# Tuning a nanobody against a DUF4258 domain-containing protein

The target, a DUF4258 domain-containing protein: MELTIENLRTLASSGQIFLTAHSQARLYERGILLADIRQAIQSGKIIEYRPEDYRCPSCLVLGVNLAGRWLHVVCGIHEDALWIITAYWPDLDHWNATYTERKKKGE

The starting binder, a nanobody (VHH): QLQLVESGGGLVQAGGSLRLSCTASGSVNAMGWFRQGPGKEREFVAVILWSGGLPYYVDSVKGRFTISRDNAKNTLYLQMNSLKSEDTAVYYCAAQTSKGGNRFNYWGKGTRVTVSS

Folding the sequences together gives this model.
Amino acid sequence: MELTIENLRTLASSGQIFLTAHSQARLYERGILLADIRQAIQSGKIIEYRPEDYRCPSCLVLGVNLAGRWLHVVCGIHEDALWIITAYWPDLDHWNATYTERKKKGE
Amino acid sequence: QLQLVESGGGLVQAGGSLRLSCTASGSVNAMGWFRQGPGKEREFVAVILWSGGLPYYVDSVKGRFTISRDNAKNTLYLQMNSLKSEDTAVYYCAAQTSKGGNRFNYWGKGTRVTVSS
Repeated sequence: MELTIENLRTLASSGQIFLTAHSQARLYERGILLADIRQAIQSGKIIEYRPEDYRCPSCLVLGVNLAGRWLHVVCGIHEDALWIITAYWPDLDHWNATYTERKKKGE
Repeated sequence: QLQLVESGGGLVQAGGSLRLSCTASGSVNAMGWFRQGPGKEREFVAVILWSGGLPYYVDSVKGRFTISRDNAKNTLYLQMNSLKSEDTAVYYCAAQTSKGGNRFNYWGKGTRVTVSS
């Protein structure tokens, strides 16, 4: 299955989203629910591709959850399943005003 | 405190159009539209960053709704075309400011849109 926003939305809708225990612990610490990830993928766009990730191609999705909060989701498709590598609430200390580009170190 | 004043809601036949407006009383980083249908949770509809960039839409409204901004009037718009009965909801204007980070920290009181079959 090709890594496209359409395929990500399909997999997120069909209910099977996989995380490692490490990723799940990080999401718990950040207060990010699986529902936030589904909503961000449904509303969102791929803003960065990482085709040379050593395990599988991955991407960065920018979307909005139901509470109106912007979310970054790092995810990929492996064996026709959606895998969440990480997710976080982007901030303007590290990201530009559109949350699409990282700020340079030292600003 | 930032105030958001919505207008443009009403009753419309399926297939019709409405234009919602929302004027902000001060500086914003982003503005968007959310909606809450009968018996449903509030859901994202569309958002635009005030500095630029492409708008974001929930999939169910793509191609039918257009979000836009007029920086001179500090006003957000939502052009709603090809309306369906499932678009019936209270539509809320929301804003992000520098004080609130990446959260929509200001909300309007809402404007009701009813789409009749």

Residues are numbered sequentially along each chain, not by an antibody scheme. All structures and binding outcomes here are computed, not measured.

The site centres on the target's strand residues K45, L62, V64 and G68 to W70, flanked by helical residues R9 and S43 and a loop carrying A97 to Y99. Target W70 is surrounded by binder V47, L49, Y56, Q96 and N102. From the nanobody's framework, F34 rests on target G68, F44 lies against target S43 and V64, and D59 forms a salt bridge with target R9.

Each step mutates the parent sequence, meaning the best binder so far.

## Step 1: L49→M

In terms of predicted binding, L49→M makes the binder inferior to the parent sequence. Binder L49, in CDR2, sits against target W70 and T98, while the methionine variant cannot be placed reliably. Methionine is also hydrophobic but more flexible, which this starting interface may tolerate poorly. Leucine stays.

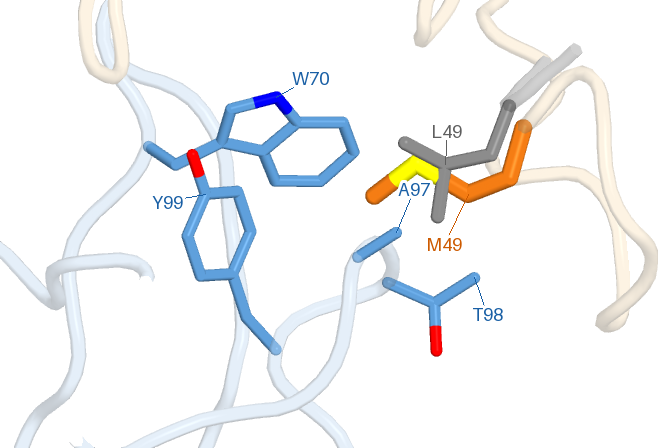
L49→M beside target W70, A97, T98 and Y99, with the old side chain gray, the new one orange and target residues blue. Each close-up shows one of several predicted models, with close polar atoms joined by dashes; a bond that most other predictions lack is treated as absent in the text.

## Step 2: L54→S

The call for L54→S is that predicted binding is down. Binder L54, also in CDR2, only grazes target K45. With a small, polar serine there, no dependable binding mode emerges. So faint a contact does not explain the loss, and the mutation is dropped.

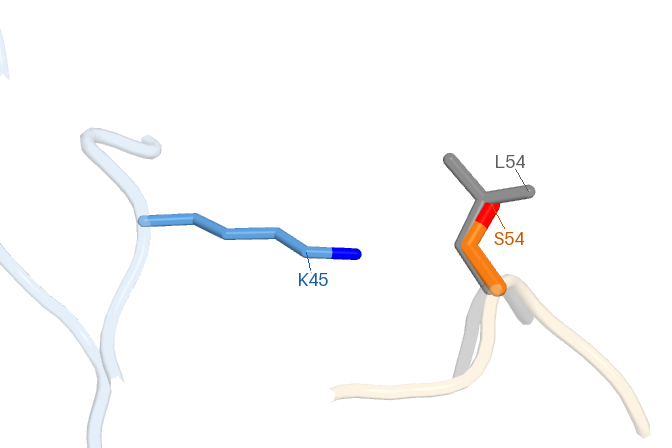
L54→S near target K45, with the variant laid onto the parent's pose.

## Step 3: N102→R and R103→Q

After N102→R and R103→Q, the modelled interface is less stable. In CDR3, binder N102 hydrogen-bonds to target R69 and to the backbone of W70 and P90, while binder R103 leans on R69. The variant has no clear placement. A long arginine may be unable to reproduce the bonds of a short amide, though either mutation could be responsible. Neither is kept.

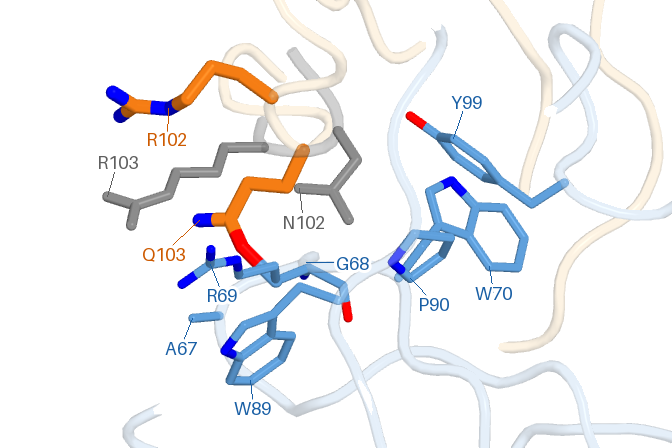
N102→R and R103→Q among target R69, W70, W89, P90 and Y99.

## Step 4: R103→Q

Against the target, the R103→Q variant is predicted to perform worse than the parent sequence. Binder R103 lies against target R69, bringing positive charges together, so a neutral glutamine might seem helpful. Yet the variant finds no convincing position. Arginines can stack despite their charge, and that contact may matter in this parent. R103 stays.

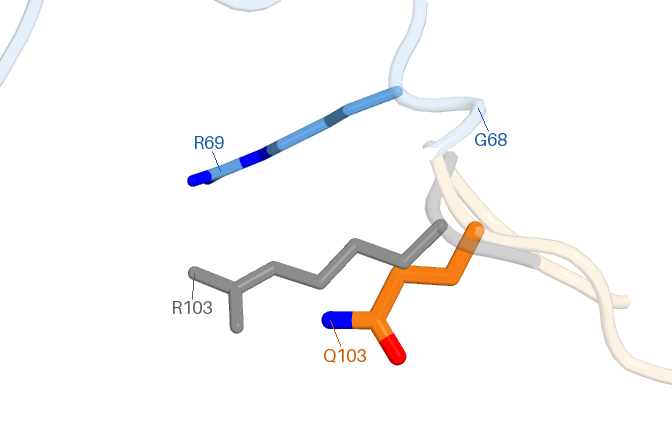
R103→Q beside target G68 and R69.

## Step 5: S51→N

If the binder undergoes S51→N, its complex is expected to form less readily. Binder S51, in CDR2, just brushes target A97 and T98, and the variant's placement is uncertain. The larger amide might crowd that loop, but the contacts give little evidence. Serine is retained.

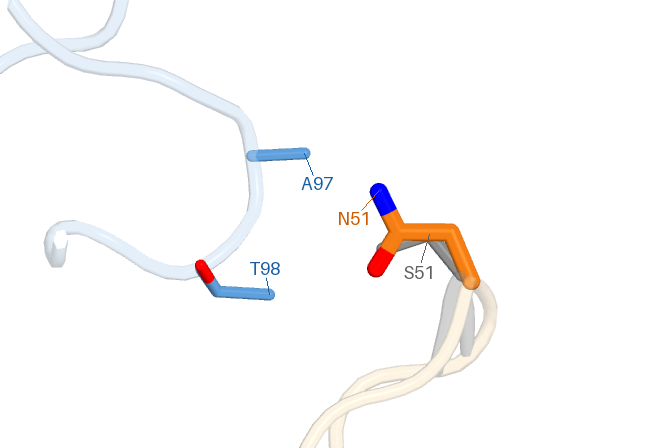
S51→N near target A97 and T98, overlaid on the parent's pose.

## Step 6: Q96→M and F104→H

Together, Q96→M and F104→H make the binder inferior to its parent in computed binding. Both sit in CDR3: Q96 touches and hydrogen-bonds to target W70, and F104 covers target G68. No reliable complex results. Methionine lacks the amide for that bond, and histidine offers a smaller, more polar cover for glycine, so either could do the harm. Both are discarded.

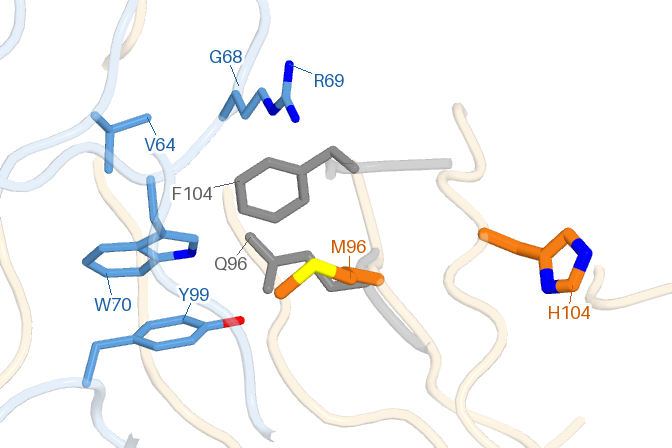
Q96→M and F104→H on the parent's pose, with target V64, G68, R69, W70 and Y99.

## Step 7: Y56→D and F104→M

For Y56→D with F104→M, predicted binding is down. Binder Y56, just past CDR2, lays its ring against target K45, L62 and W70, while binder F104 meets target G68. The variant loses both rings and has no settled orientation. Aspartate probably suits the nonpolar patch poorly, but its effect is not separated from methionine's. The parent stands.

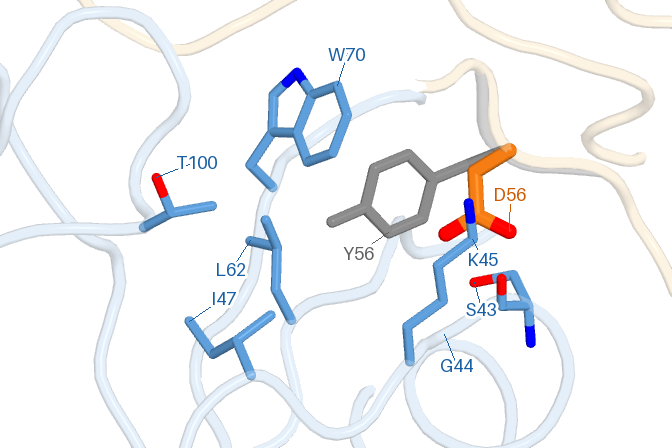
Y56→D on the parent's pose, facing target G44, K45, L62 and W70.

## Step 8: Y56→F

The interface after Y56→F is predicted to be more stable. Without the hydroxyl, the ring keeps its contacts with target K45, L62 and W70 and also reaches G44. A plausible reading is that this patch offers the hydroxyl no good partner, so a plain ring sits more comfortably.

CDR3 adjusts too. Binder F104 gains a backbone hydrogen bond with target G68 and contact with W70. Binder N102 now leans on target R69, giving up its packing against W70 and its side-chain bond to that residue's backbone. The F56 variant becomes the parent sequence.

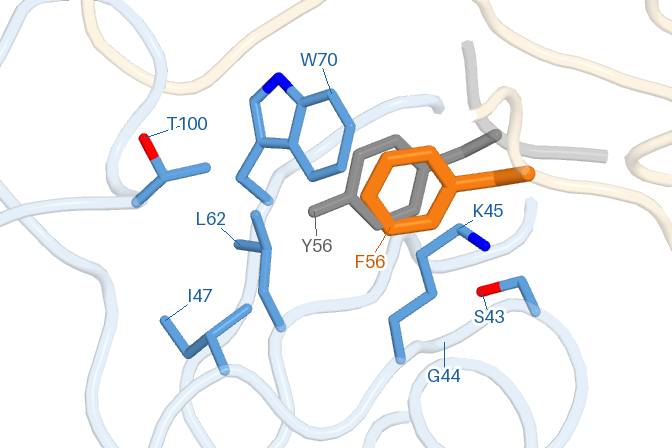
Y56→F among target G44, K45, L62 and W70.

## Step 9: F56→D

The F56→D variant is predicted to perform far worse than its parent. The ring that spans target G44, K45, L62 and W70 gives way to a short carboxylate, and the binder no longer docks convincingly. Any attraction to K45 apparently cannot repay the lost packing and the cost of burying a charge. F56 stays.

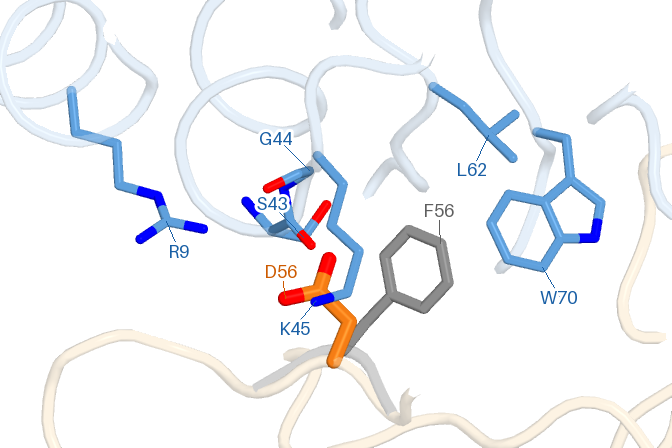
F56→D overlaid on the parent's pose, near target G44, K45, L62 and W70.

## Step 10: F56→Y and N102→R

With F56→Y and N102→R, the complex is expected to form far less readily. In the parent, binder N102 hydrogen-bonds with target R69, W70, P90 and Y99, largely through backbone atoms. The variant's geometry is unresolved. Restoring tyrosine only undoes step 8, so the larger drop suggests that arginine adds a cost, perhaps by crowding this network. Neither mutation is carried forward.

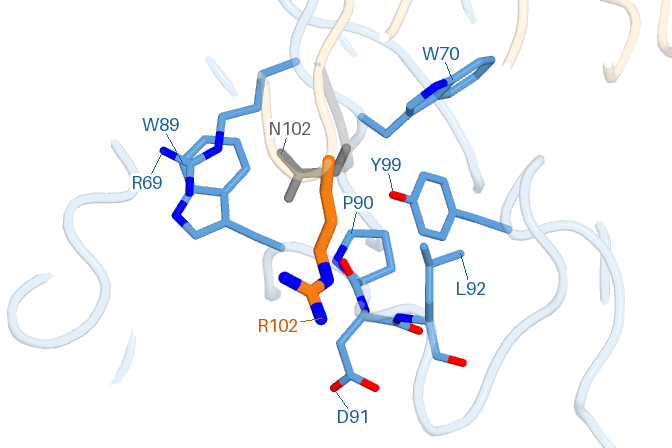
N102→R among target R69, W70, P90 and Y99.

## Step 11: N29→G and L54→F

In predicted binding, N29→G with L54→F makes the binder far superior to the parent sequence. Binder N29, in CDR1, skims target A97 and T98, and binder L54 skims target K45. Neither replacement holds a consistent contact. Elsewhere, binder K62 gains a hydrogen bond to the backbone of target Q42, and binder F104 loses its backbone bond with target G68.

These contacts do not explain so large a gain. Loop shape may be involved, and this step alone cannot apportion the credit. Both mutations enter the parent sequence.

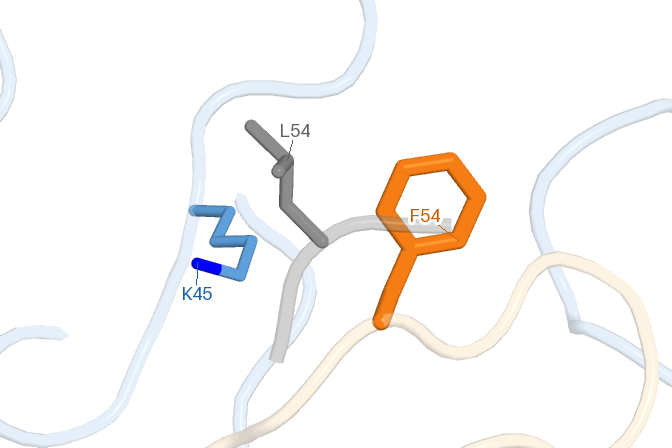
L54→F near target K45.

## Step 12: L49→M and R103→Q

The call for L49→M with R103→Q is that predicted binding is about flat. Binder M49 keeps leucine's contacts with target W70 and T98 and adds Y99. Binder Q103 still meets target R69, without the like charge, and binder N102 gains a bond to the backbone of target W70.

Each mutation alone is unfavourable in the starting design, so either the stronger parent absorbs them or they compensate for each other. The parent is unchanged.

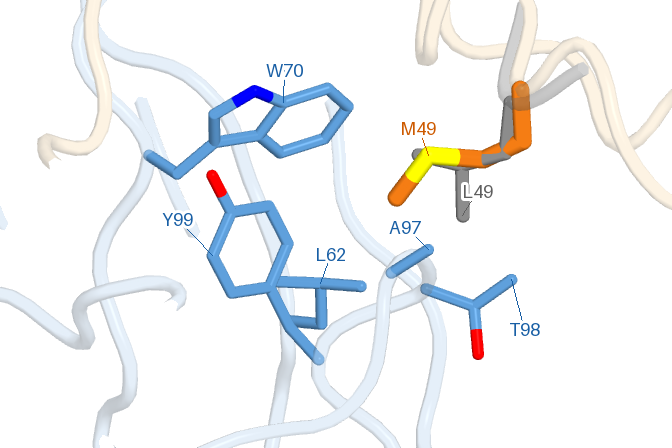
L49→M with target L62, W70, A97, T98 and Y99.

## Step 13: F54→S

After F54→S, the modelled interface is far less stable. Binder F54 has no persistent target contact, yet the serine variant cannot be positioned with confidence. One inference is that a bulky hydrophobic residue supports the binding shape of CDR2, which would also fit step 2. F54 remains.

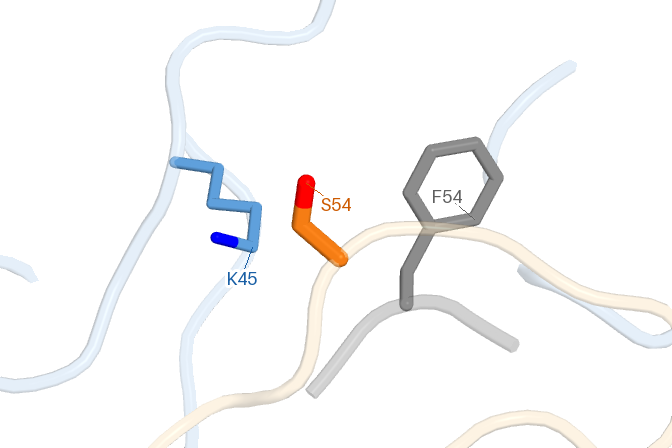
F54→S near target K45, laid onto the parent's pose.

## Step 14: P55→T

The P55→T variant is computed to perform far worse than its parent. The backbone of binder P55 hydrogen-bonds to target K45, and with threonine no trustworthy arrangement appears. Proline restricts backbone rotation, so it may hold this end of CDR2 ready for that bond. Proline is kept.

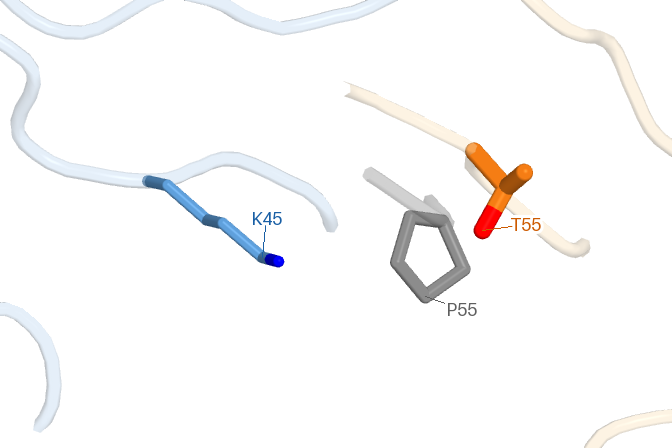
P55→T beside target K45.

## Step 15: G29→N and F54→S

If the binder undergoes G29→N and F54→S, its complex is predicted to form less readily. Neither parent residue has a lasting target contact, whereas N29 now rests on target A97 and S54 hydrogen-bonds to target K45 through backbone and side chain. Binder K62 loses its bond to target Q42.

New hydrogen bonds need not pay, since they replace bonds to water. The loss is milder than with F54→S alone, suggesting that asparagine softens it. The pair is rejected.

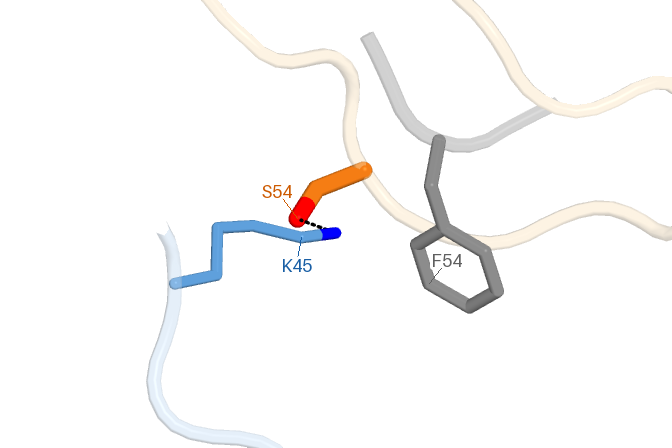
F54→S beside target K45.

## Step 16: F56→Y

F56→Y makes the binder far inferior to its parent in predicted binding. Binder F56 fits against target G44, K45, L62 and W70, while the tyrosine variant has no well-defined docking. Only a hydroxyl differs, which strengthens the inference that this patch disfavours a polar ring tip. Phenylalanine stays.

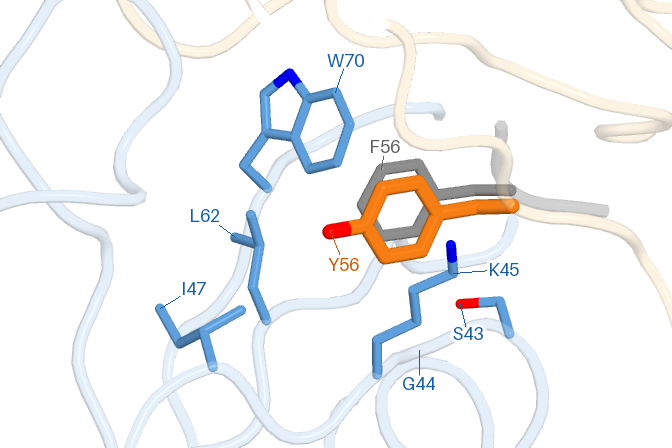
F56→Y facing target G44, K45, L62 and W70.

## Step 17: G101→A

For G101→A, computed binding is down. The backbone of binder G101, in CDR3, hydrogen-bonds to target Y99, whereas alanine keeps no regular contact. Neighbouring N102 gains a bond to the backbone of target W70 but stops packing against R69. Glycine may allow a turn that a methyl group hinders, and it is retained.

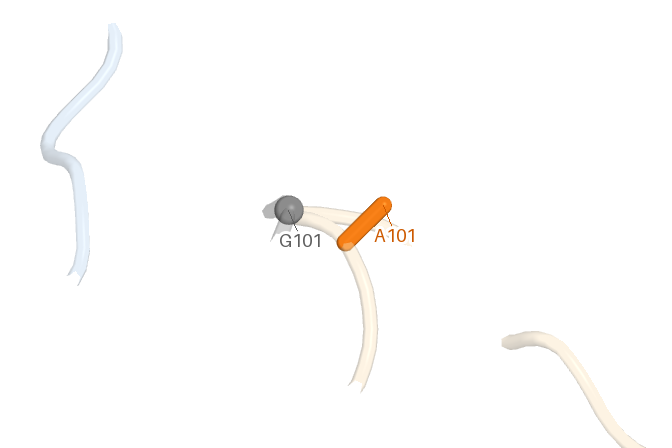
G101→A, with no target residue close enough to be drawn.

## Step 18: G29→N

The interface after G29→N is predicted to be more stable. Binder G29 makes no sustained contact, and asparagine only lightly touches target A97 and T98, too little to explain the gain. Replacing a flexible glycine may steady CDR1. The mutation is kept, and since this variant differs from that of step 8 only by L54→F, the gain in step 11 can now be assigned to F54.

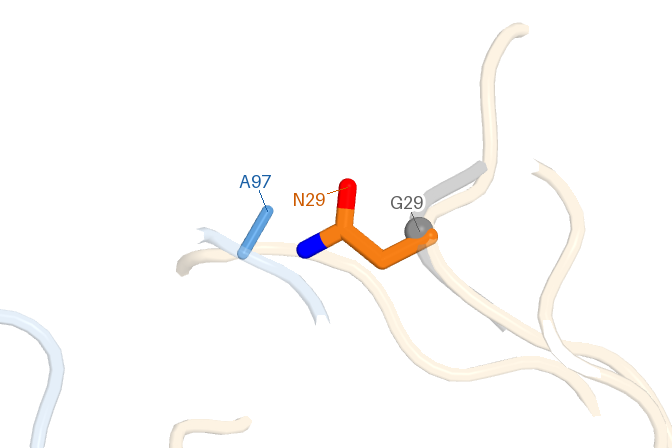
G29→N near target A97.

## The resulting design

The best design overall: QLQLVESGGGLVQAGGSLRLSCTASGSVNAMGWFRQGPGKEREFVAVILWSGGFPFYVDSVKGRFTISRDNAKNTLYLQMNSLKSEDTAVYYCAAQTSKGGNRFNYWGKGTRVTVSS

It differs from the start by L54→F and Y56→F, has a confidently modelled interface, and is predicted to bind far better.

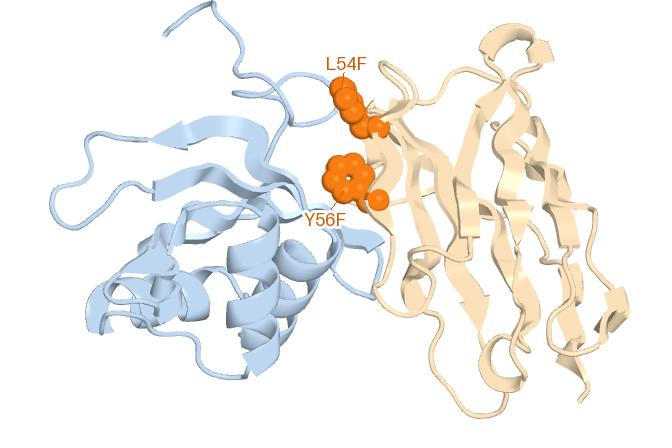
The whole final complex, with the target pale blue, the binder pale orange and the side chains that differ from the start as orange spheres.

## What this target wants from a binder

The predictions favour a largely nonpolar surface around target W70, supplied by binder V47, L49, F56 and F104, with framework F34 and F44 covering the adjoining surface. Position 56 has the clearest preference: phenylalanine, without tyrosine's hydroxyl or aspartate's charge.

They also favour keeping the binder's hydrogen-bonding amides, Q96 and N102, although the mutations there are only tested in pairs. P55 and G101 bond through their backbones to target K45 and Y99, and both are best left alone. Phenylalanine at binder position 54 and asparagine at 29 are preferred despite little direct contact, possibly because they shape the loops.

The binder changes to avoid, by these predictions, are polar groups at 56, serine at 54, threonine at 55, alanine at 101, asparagine at 51 and probably arginine at 102. Methionine at 49 and glutamine at 103 are tolerated together in a stronger parent, but bring no predicted gain.